Mutations in a minibinder against a CENP-V/GFA domain-containing protein

The target is a CENP-V/GFA domain-containing protein.

Target sequence: MSNGKSHSGKCFCGAVEIAVSGEPAAMGYCHCDSCREWSAGPVNAFSLWPPQAVHVTKGADHVSSYQRSATSVRKWCEICGGHLLTEHPLWGVTDVYAAIIPTLDFQPALHVNYENTVLHLRDGLPKQKDMPAEMGGSGTLLPD

Starting binder: NPIETFRLLAESALENYKKYGKKKEKAILYGLRIFAERYMTKEEYKKEKKKFLKALEKVKKELQ

The predicted pose of the binder on its target:
């Protein structure tokens, strides 16, 4: 019998709500330029989920999308501008901003694209220059 | 239930492989492994990984 967790998140104004269920597939920090440009913050604290675990539960008609590339579909609330999630169909996961899920126990495992960082974090986590080798990156770790 | 989440990830991975081919196989296996290391026992992972690899081979044959 499943004892799966359920969490909710919302945009800044509350018009859009989402639910995620179960455990996140991964949690970490992305330091790439695209994350910084889109979020207007120094780093993206991501949580990755199976797409089937992520649902818009309120305000779906207020969700806007933007696709800068074929690989990522960014979504936010059209009313307040609050960012919600990025769908990654090529990877088969959905990235939900950890910051909008207050009940999630955020336990990051790594930093990716650390070569682009503007905020150095000496937290003891692996600092991937780009991506793990299994993900098509160099596999190079940078100093903590 | 971590095993149920693993199975959803595996299901999503099979759909991804159907769309984009074997380029993603290493990344898929890596994603499943890091999830299992956090949330599952080694015995649970071995069992679920075996099921996934069998399903993946079936998908590979269908794409030929």
């Amino acid at each position: 019998m499943s004892n799966g967790k359920s969490h909710s998140g919302k945009c800044f104004c509350g018009a859009v709500e989402i639910a995620v269920s179960g455990e996140p597939a991964a949690m970490g920090y992305c330091h790439c330029d695209s994350c910084r440009e889109w979020s207007a913050g120094p780093v993206n604290a991501f949580s990755l989920w199976p797409p089937q675990a992520v649902h818009v539960t309120k305000g779906a008609d207020h969700v806007s999308s933007y696709q800068r590339s074929a690989t990522s579909v960014r979504k936010w609330c059209e009313i307040c501008g609050g960012h919600l999630l990025t769908e990654h169909p090529l990877w088969g996961v959905t990235d939900v901003y950890a910051a909008i899920i207050p009940t999630l126990d955020f336990q990051p495992a790594l930093h990716v694209n650390y070569e682009n960082t503007v905020l150095h974090l000496r937290d003891g986590l692996p600092k991937q220059k780009d991506m793990p080798a299994e993900m098509g990156g160099s596999g190079t770790l940078l100093p903590d | 239930n971590p095993i149920e989440t693993f199975r959803l990830l595996a299901e999503s991975a099979l759909e991804n492989y159907k769309k984009y081919g074997k380029k993603k196989e290493k990344a898929i296996l890596y994603g499943l492994r890091i999830f299992a290391e956090r949330y599952m026992t080694k015995e649970e992972y071995k069992k679920e990984k075996k099921k996934f690899l069998k399903a993946l081979e079936k998908v590979k044959k269908e794409l030929q």

All structures and binding outcomes described here are computed predictions, not measurements.

Step 1. The starting binder is the first template, the design to be mutated and beaten. I28H replaces a helix 2 isoleucine that has no stable target contact. The variant scores below the template and is dropped. Its binding pose is uncertain, so contacts cannot explain the decline.

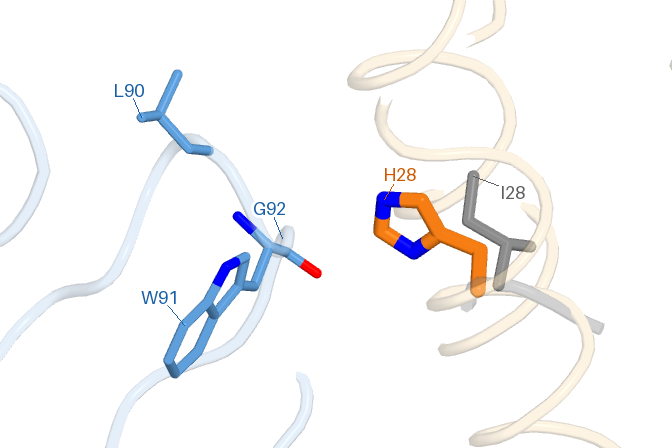
I28H overlaid on the template's pose near target L90, W91 and G92, with the old side chain gray, the new orange and the target blue. These views use one predicted model apiece and draw its polar contacts as dashes; the description keeps to bonds found in a majority of the models.

Step 2. G31L adds a side chain at a helix 2 position with no consistent target contact. It scores above the template and is carried forward. L31 lightly brushes target L48, W91, V93 and M135. It may partly fill the space over this hydrophobic patch, and leucine also suits a helix better than glycine.

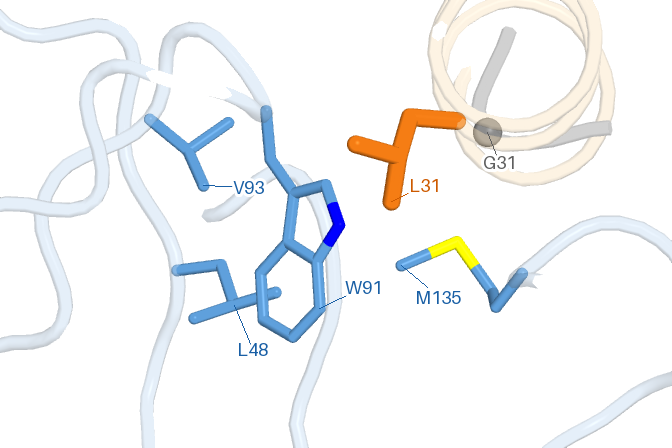
G31L with target L48, W91, V93 and M135.

Step 3. T5L changes a helix 1 threonine that rests against target P50. The result scores far below the template. The binder can no longer be placed reliably, perhaps because leucine is too bulky or lacks the threonine hydroxyl.

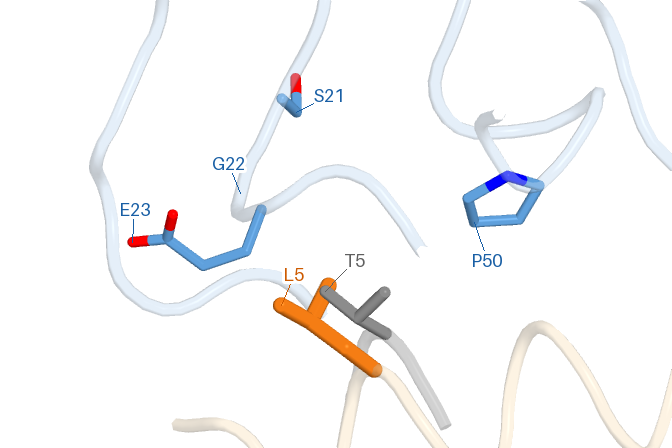
T5L with target S21, G22, E23 and P50.

Step 4. T5R puts a long, positive side chain at the same contact with target P50. It scores far below the template, with no dependable pose. That both a hydrophobic and a charged replacement fare badly suggests limited room.

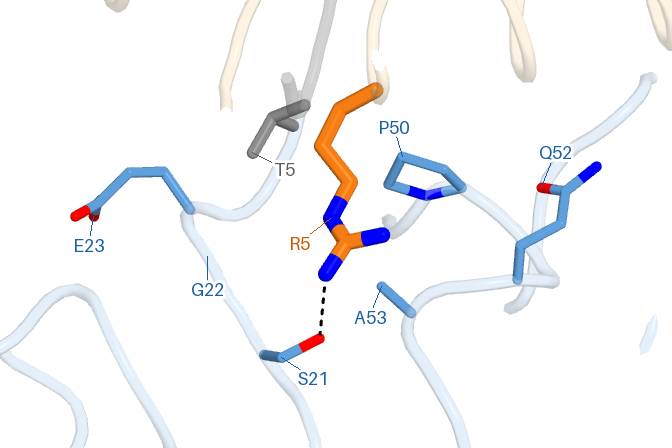
T5R near target E23, P50, Q52 and A53.

Step 5. T5N and Y39K alter the threonine beside target P50 and a helix 2 tyrosine lying against target E23. Together they score far below the template. N5 shifts to target G22 and E23, hydrogen bonding to the latter's backbone, while K39 forms a salt bridge with target E23. Binder R38 gains hydrogen bonds to the target backbone at P24 and A25. These polar contacts apparently cannot replace the original packing, though this step cannot assign the loss to either mutation.

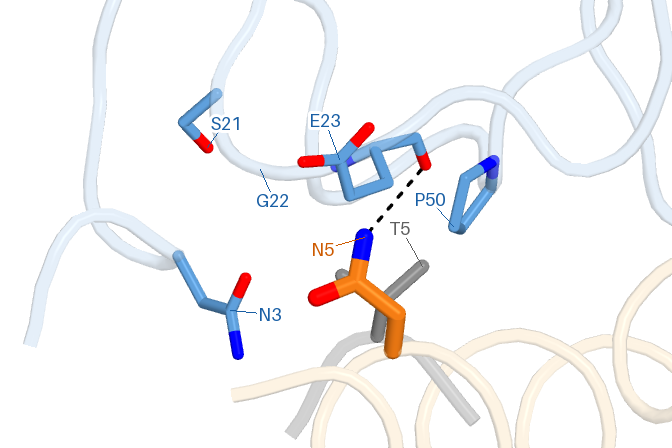
T5N with target N3, S21, G22, E23 and P50.

Step 6. L8W enlarges a helix 1 leucine touching target P50 and Q52, and F35I shrinks a helix 2 phenylalanine covering target E23, P24 and A25. The pair scores far below the template. No trustworthy pose emerges; crowding at position 8, lost coverage at 35, or both could be responsible.

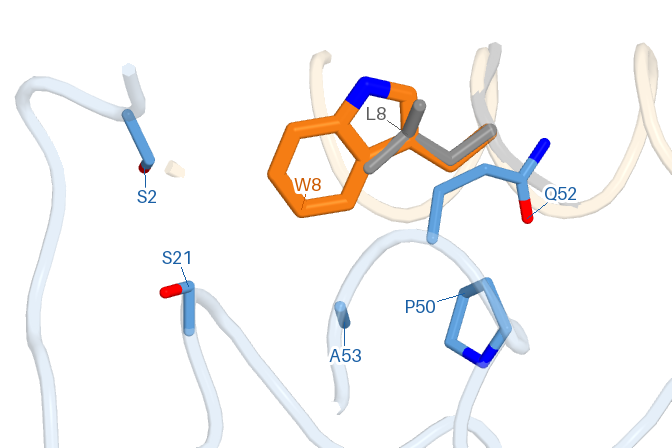
L8W near target P50, Q52 and A53.

Step 7. F35Y adds a hydroxyl to the ring over target E23, P24 and A25. This variant scores below the template. Of those partners Y35 keeps only A25, suggesting that the hydroxyl displaces the ring.

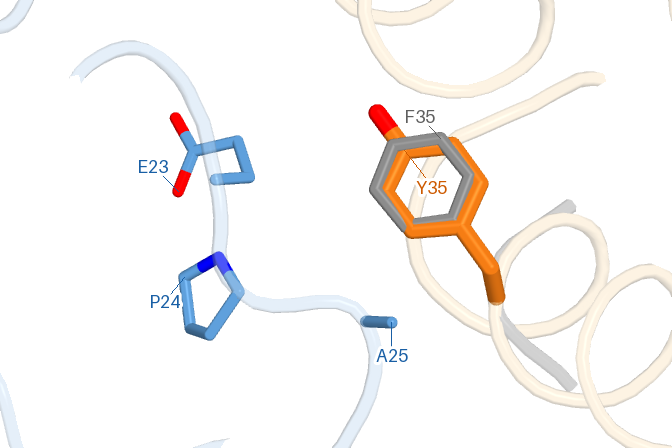
F35Y with target E23, P24 and A25.

Step 8. E11N replaces a helix 1 glutamate that grazes target Q52. It scores about level with the template and is not kept. N11 has no lasting target contact, and binder L8 loses its backbone hydrogen bond to target Q52, so neither interaction seems decisive.

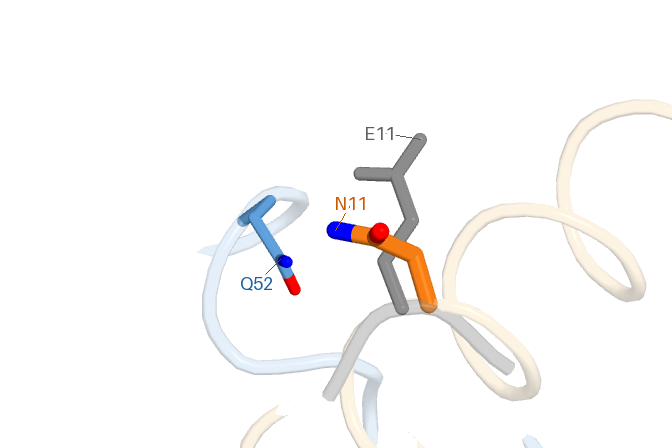
E11N beside target Q52.

Step 9. K26P changes a lysine early in helix 2 that makes marginal contact with target E134. The mutant scores below the template. P26 keeps that faint contact, and binder T5 gains a hydrogen bond to target E23. Neither explains the decline, which may reflect proline's constraint on the backbone.

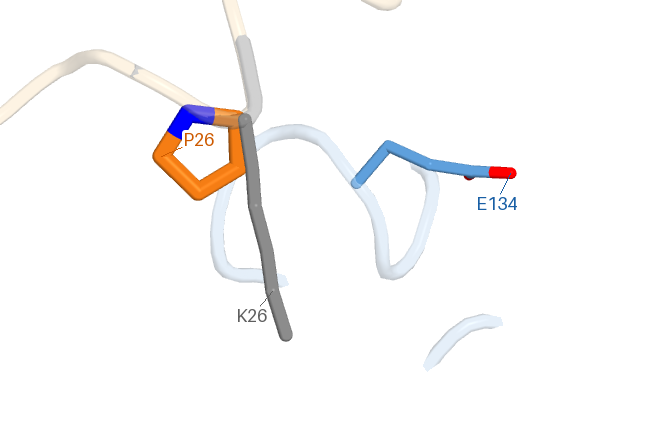
K26P beside target E134.

Step 10. T5N, now alone, replaces the threonine against target P50. It scores below the template. N5 leaves that proline, touches target G22 and hydrogen bonds to the target backbone at S21 and E23; binder L8 loses its backbone bond to target Q52. With all three replacements unfavorable, threonine's compact, branched shape probably fits best.

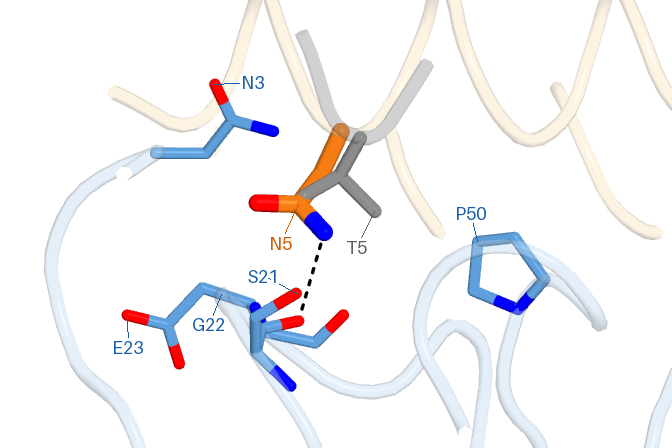
T5N among target N3, S21, G22, E23 and P50.

Step 11. I28H is applied to the template carrying L31, in which I28 just reaches target W91. The variant scores above the template and replaces it. H28 hydrogen bonds to the backbone of target W91, and binder A27 settles against that tryptophan, while binder L8 loses its backbone bond to target Q52. Only G31L distinguishes this from step 1, so the leucine, one turn away, plausibly positions the histidine for bonding.

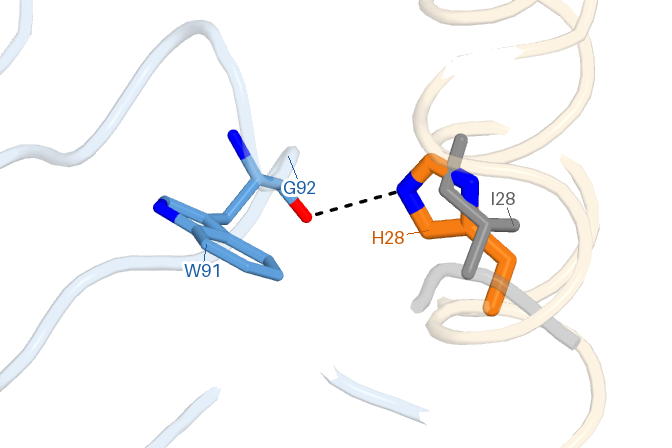
I28H with target W91 and G92.

Step 12. F35L removes the ring spanning target E23, P24 and A25. It scores roughly even with the template, which stays. L35 touches only target A25, and binder L8 and L9 lose their packing with target Q52 and A25, respectively. The contacts do not explain this tolerance, but a ring appears not to be essential.

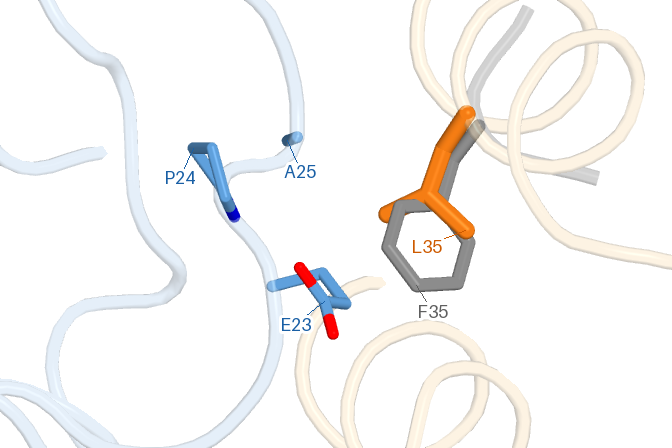
F35L with target E23, P24 and A25.

Step 13. E11H changes a glutamate now hydrogen bonded to target Q52, and Y30K changes a helix 2 tyrosine nestled against target P132, E134 and M135. The combination scores far below the template, and its pose is unreliable. Losing the broad tyrosine surface is a plausible cause, although neither mutation is tested alone.

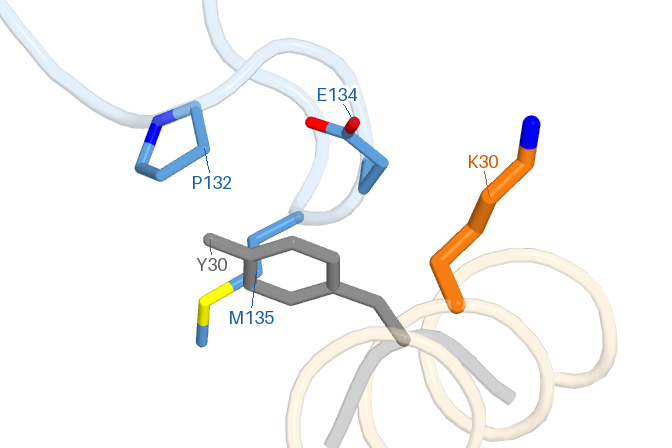
Y30K with target P132, E134 and M135.

Step 14. S12A removes a helix 1 hydroxyl bonded to the backbone of target G92, while L29M alters a helix 2 residue with no regular target contact. The pair scores on a par with the template and is not adopted. A12 skims target P51 and G92, and M29 remains unengaged. The serine's hydrogen bond seems dispensable, unless the methionine offsets its loss.

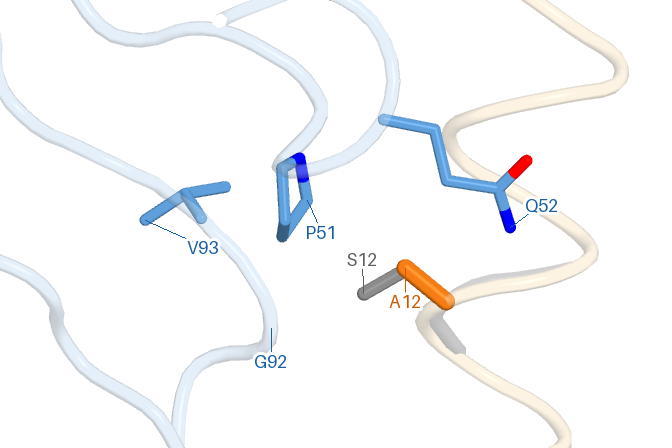
S12A with target P51, Q52, G92 and V93.

Step 15. L8F places a ring where leucine meets target P50 and Q52. It scores below the template. F8 keeps both partners and restores the backbone bond to target Q52, while binder S12 and H28 gain packing with target G92 and W91, respectively. These gains leave the decline unexplained; a large ring may fit awkwardly, which would also be consistent with step 6.

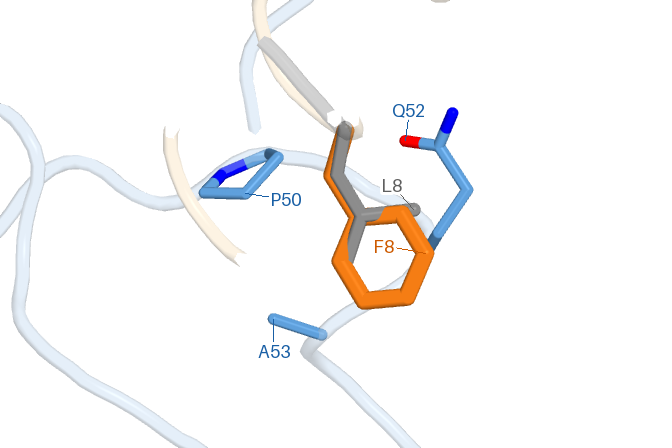
L8F with target P50, Q52 and A53.

Step 16. N16V replaces a helix 1 asparagine hydrogen bonded to the backbone of target P89 and L90, and K22G replaces a binder loop lysine with no persistent target contact. The double mutant scores far above the template and takes its place. V16 packs against target L90, while binder G22 stays clear of the target. Binder L8 regains its backbone bond to target Q52, and binder A27 loses its packing with target W91. Hydrophobic contact from valine, an easier turn through glycine, or both may account for the gain.

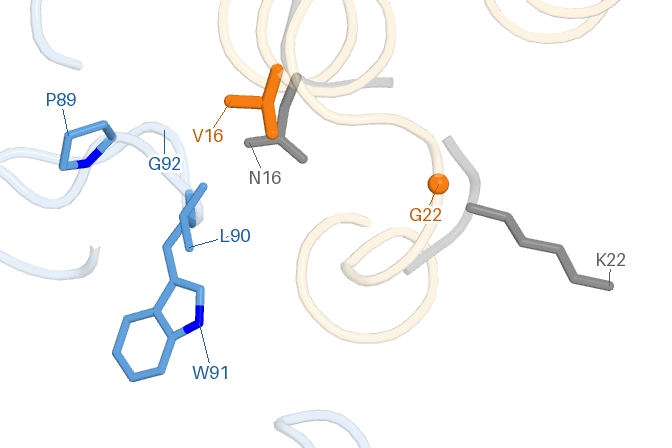
N16V and K22G with target P89, L90, W91 and G92.

Step 17. Y39K, on its own, replaces the tyrosine lying against target E23. It scores far below the template, and the binder's placement becomes doubtful. As step 5 also suggests, an opposite charge seems a poor substitute for a ring along this glutamate.

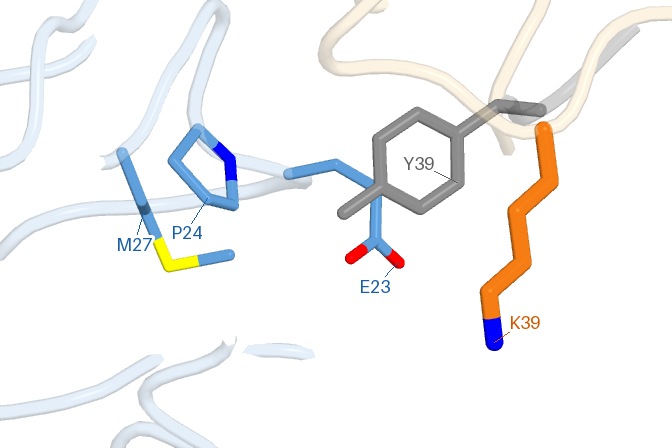
Y39K overlaid on the template's pose near target E23, P24 and M27.

Step 18. V16I adds one carbon to the valine touching target L90. The variant scores below the template. I16 reaches both target L90 and W91, and binder A27 again meets that tryptophan. The added contact brings no benefit, possibly because the larger side chain disturbs the fit against this loop.

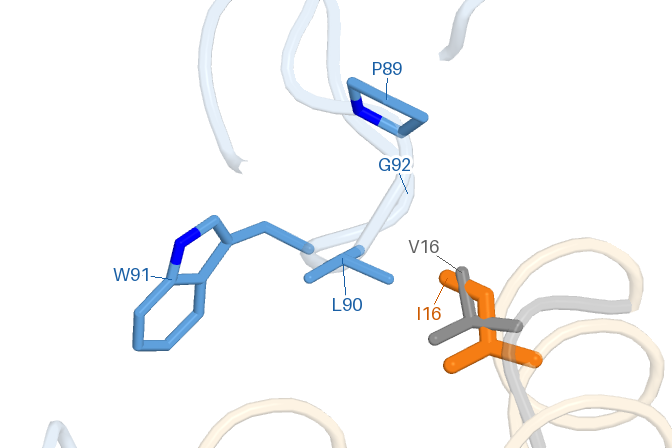
V16I with target P89, L90, W91 and G92.

The best design is that of step 16, which carries N16V, K22G, I28H and G31L. It scores far above the starting binder, and its interface is predicted with confidence.

Final binder: NPIETFRLLAESALEVYKKYGGKKEKAHLYLLRIFAERYMTKEEYKKEKKKFLKALEKVKKELQ

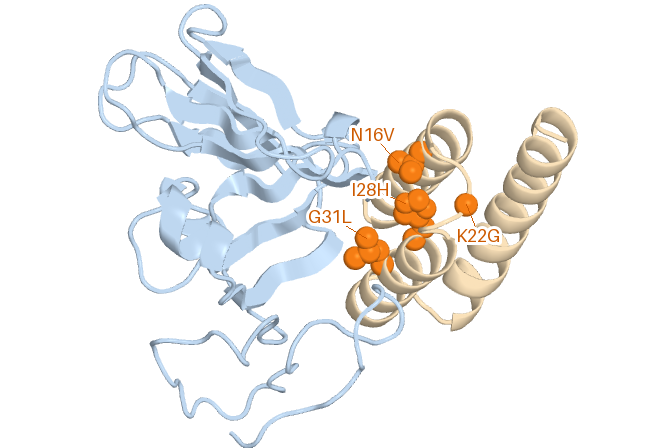
The final complex, with the target pale blue, the binder pale orange and side chains that differ from the start as orange spheres.

The predictions favor closely fitted packing from both helices, supported by hydrogen bonds to the target backbone. On helix 1, they favor a compact threonine at 5, against target P50 and bonded to the backbone of target E23, and leucine at 8, against target P50 and Q52. Valine at 16, against target L90, does well together with a loop glycine at 22. On helix 2, they favor leucine at 31 and, once it is present, histidine at 28 to bond with the backbone of target W91. Tyrosine is preferred at 39, along target E23, and probably at 30, over target P132, E134 and M135. Position 35 accepts nonpolar phenylalanine or leucine. Binder L9, Y20, K24, A27 and R33, the last salt bridged to target E134, complete the modelled interface along with S12, which alone among these is varied.

The predictions disfavor larger residues at 5 and 8, isoleucine in place of valine at 16, proline at 26, tyrosine at 35, and lysine at 39 or possibly 30. Extra contacts alone do not ensure better predicted binding.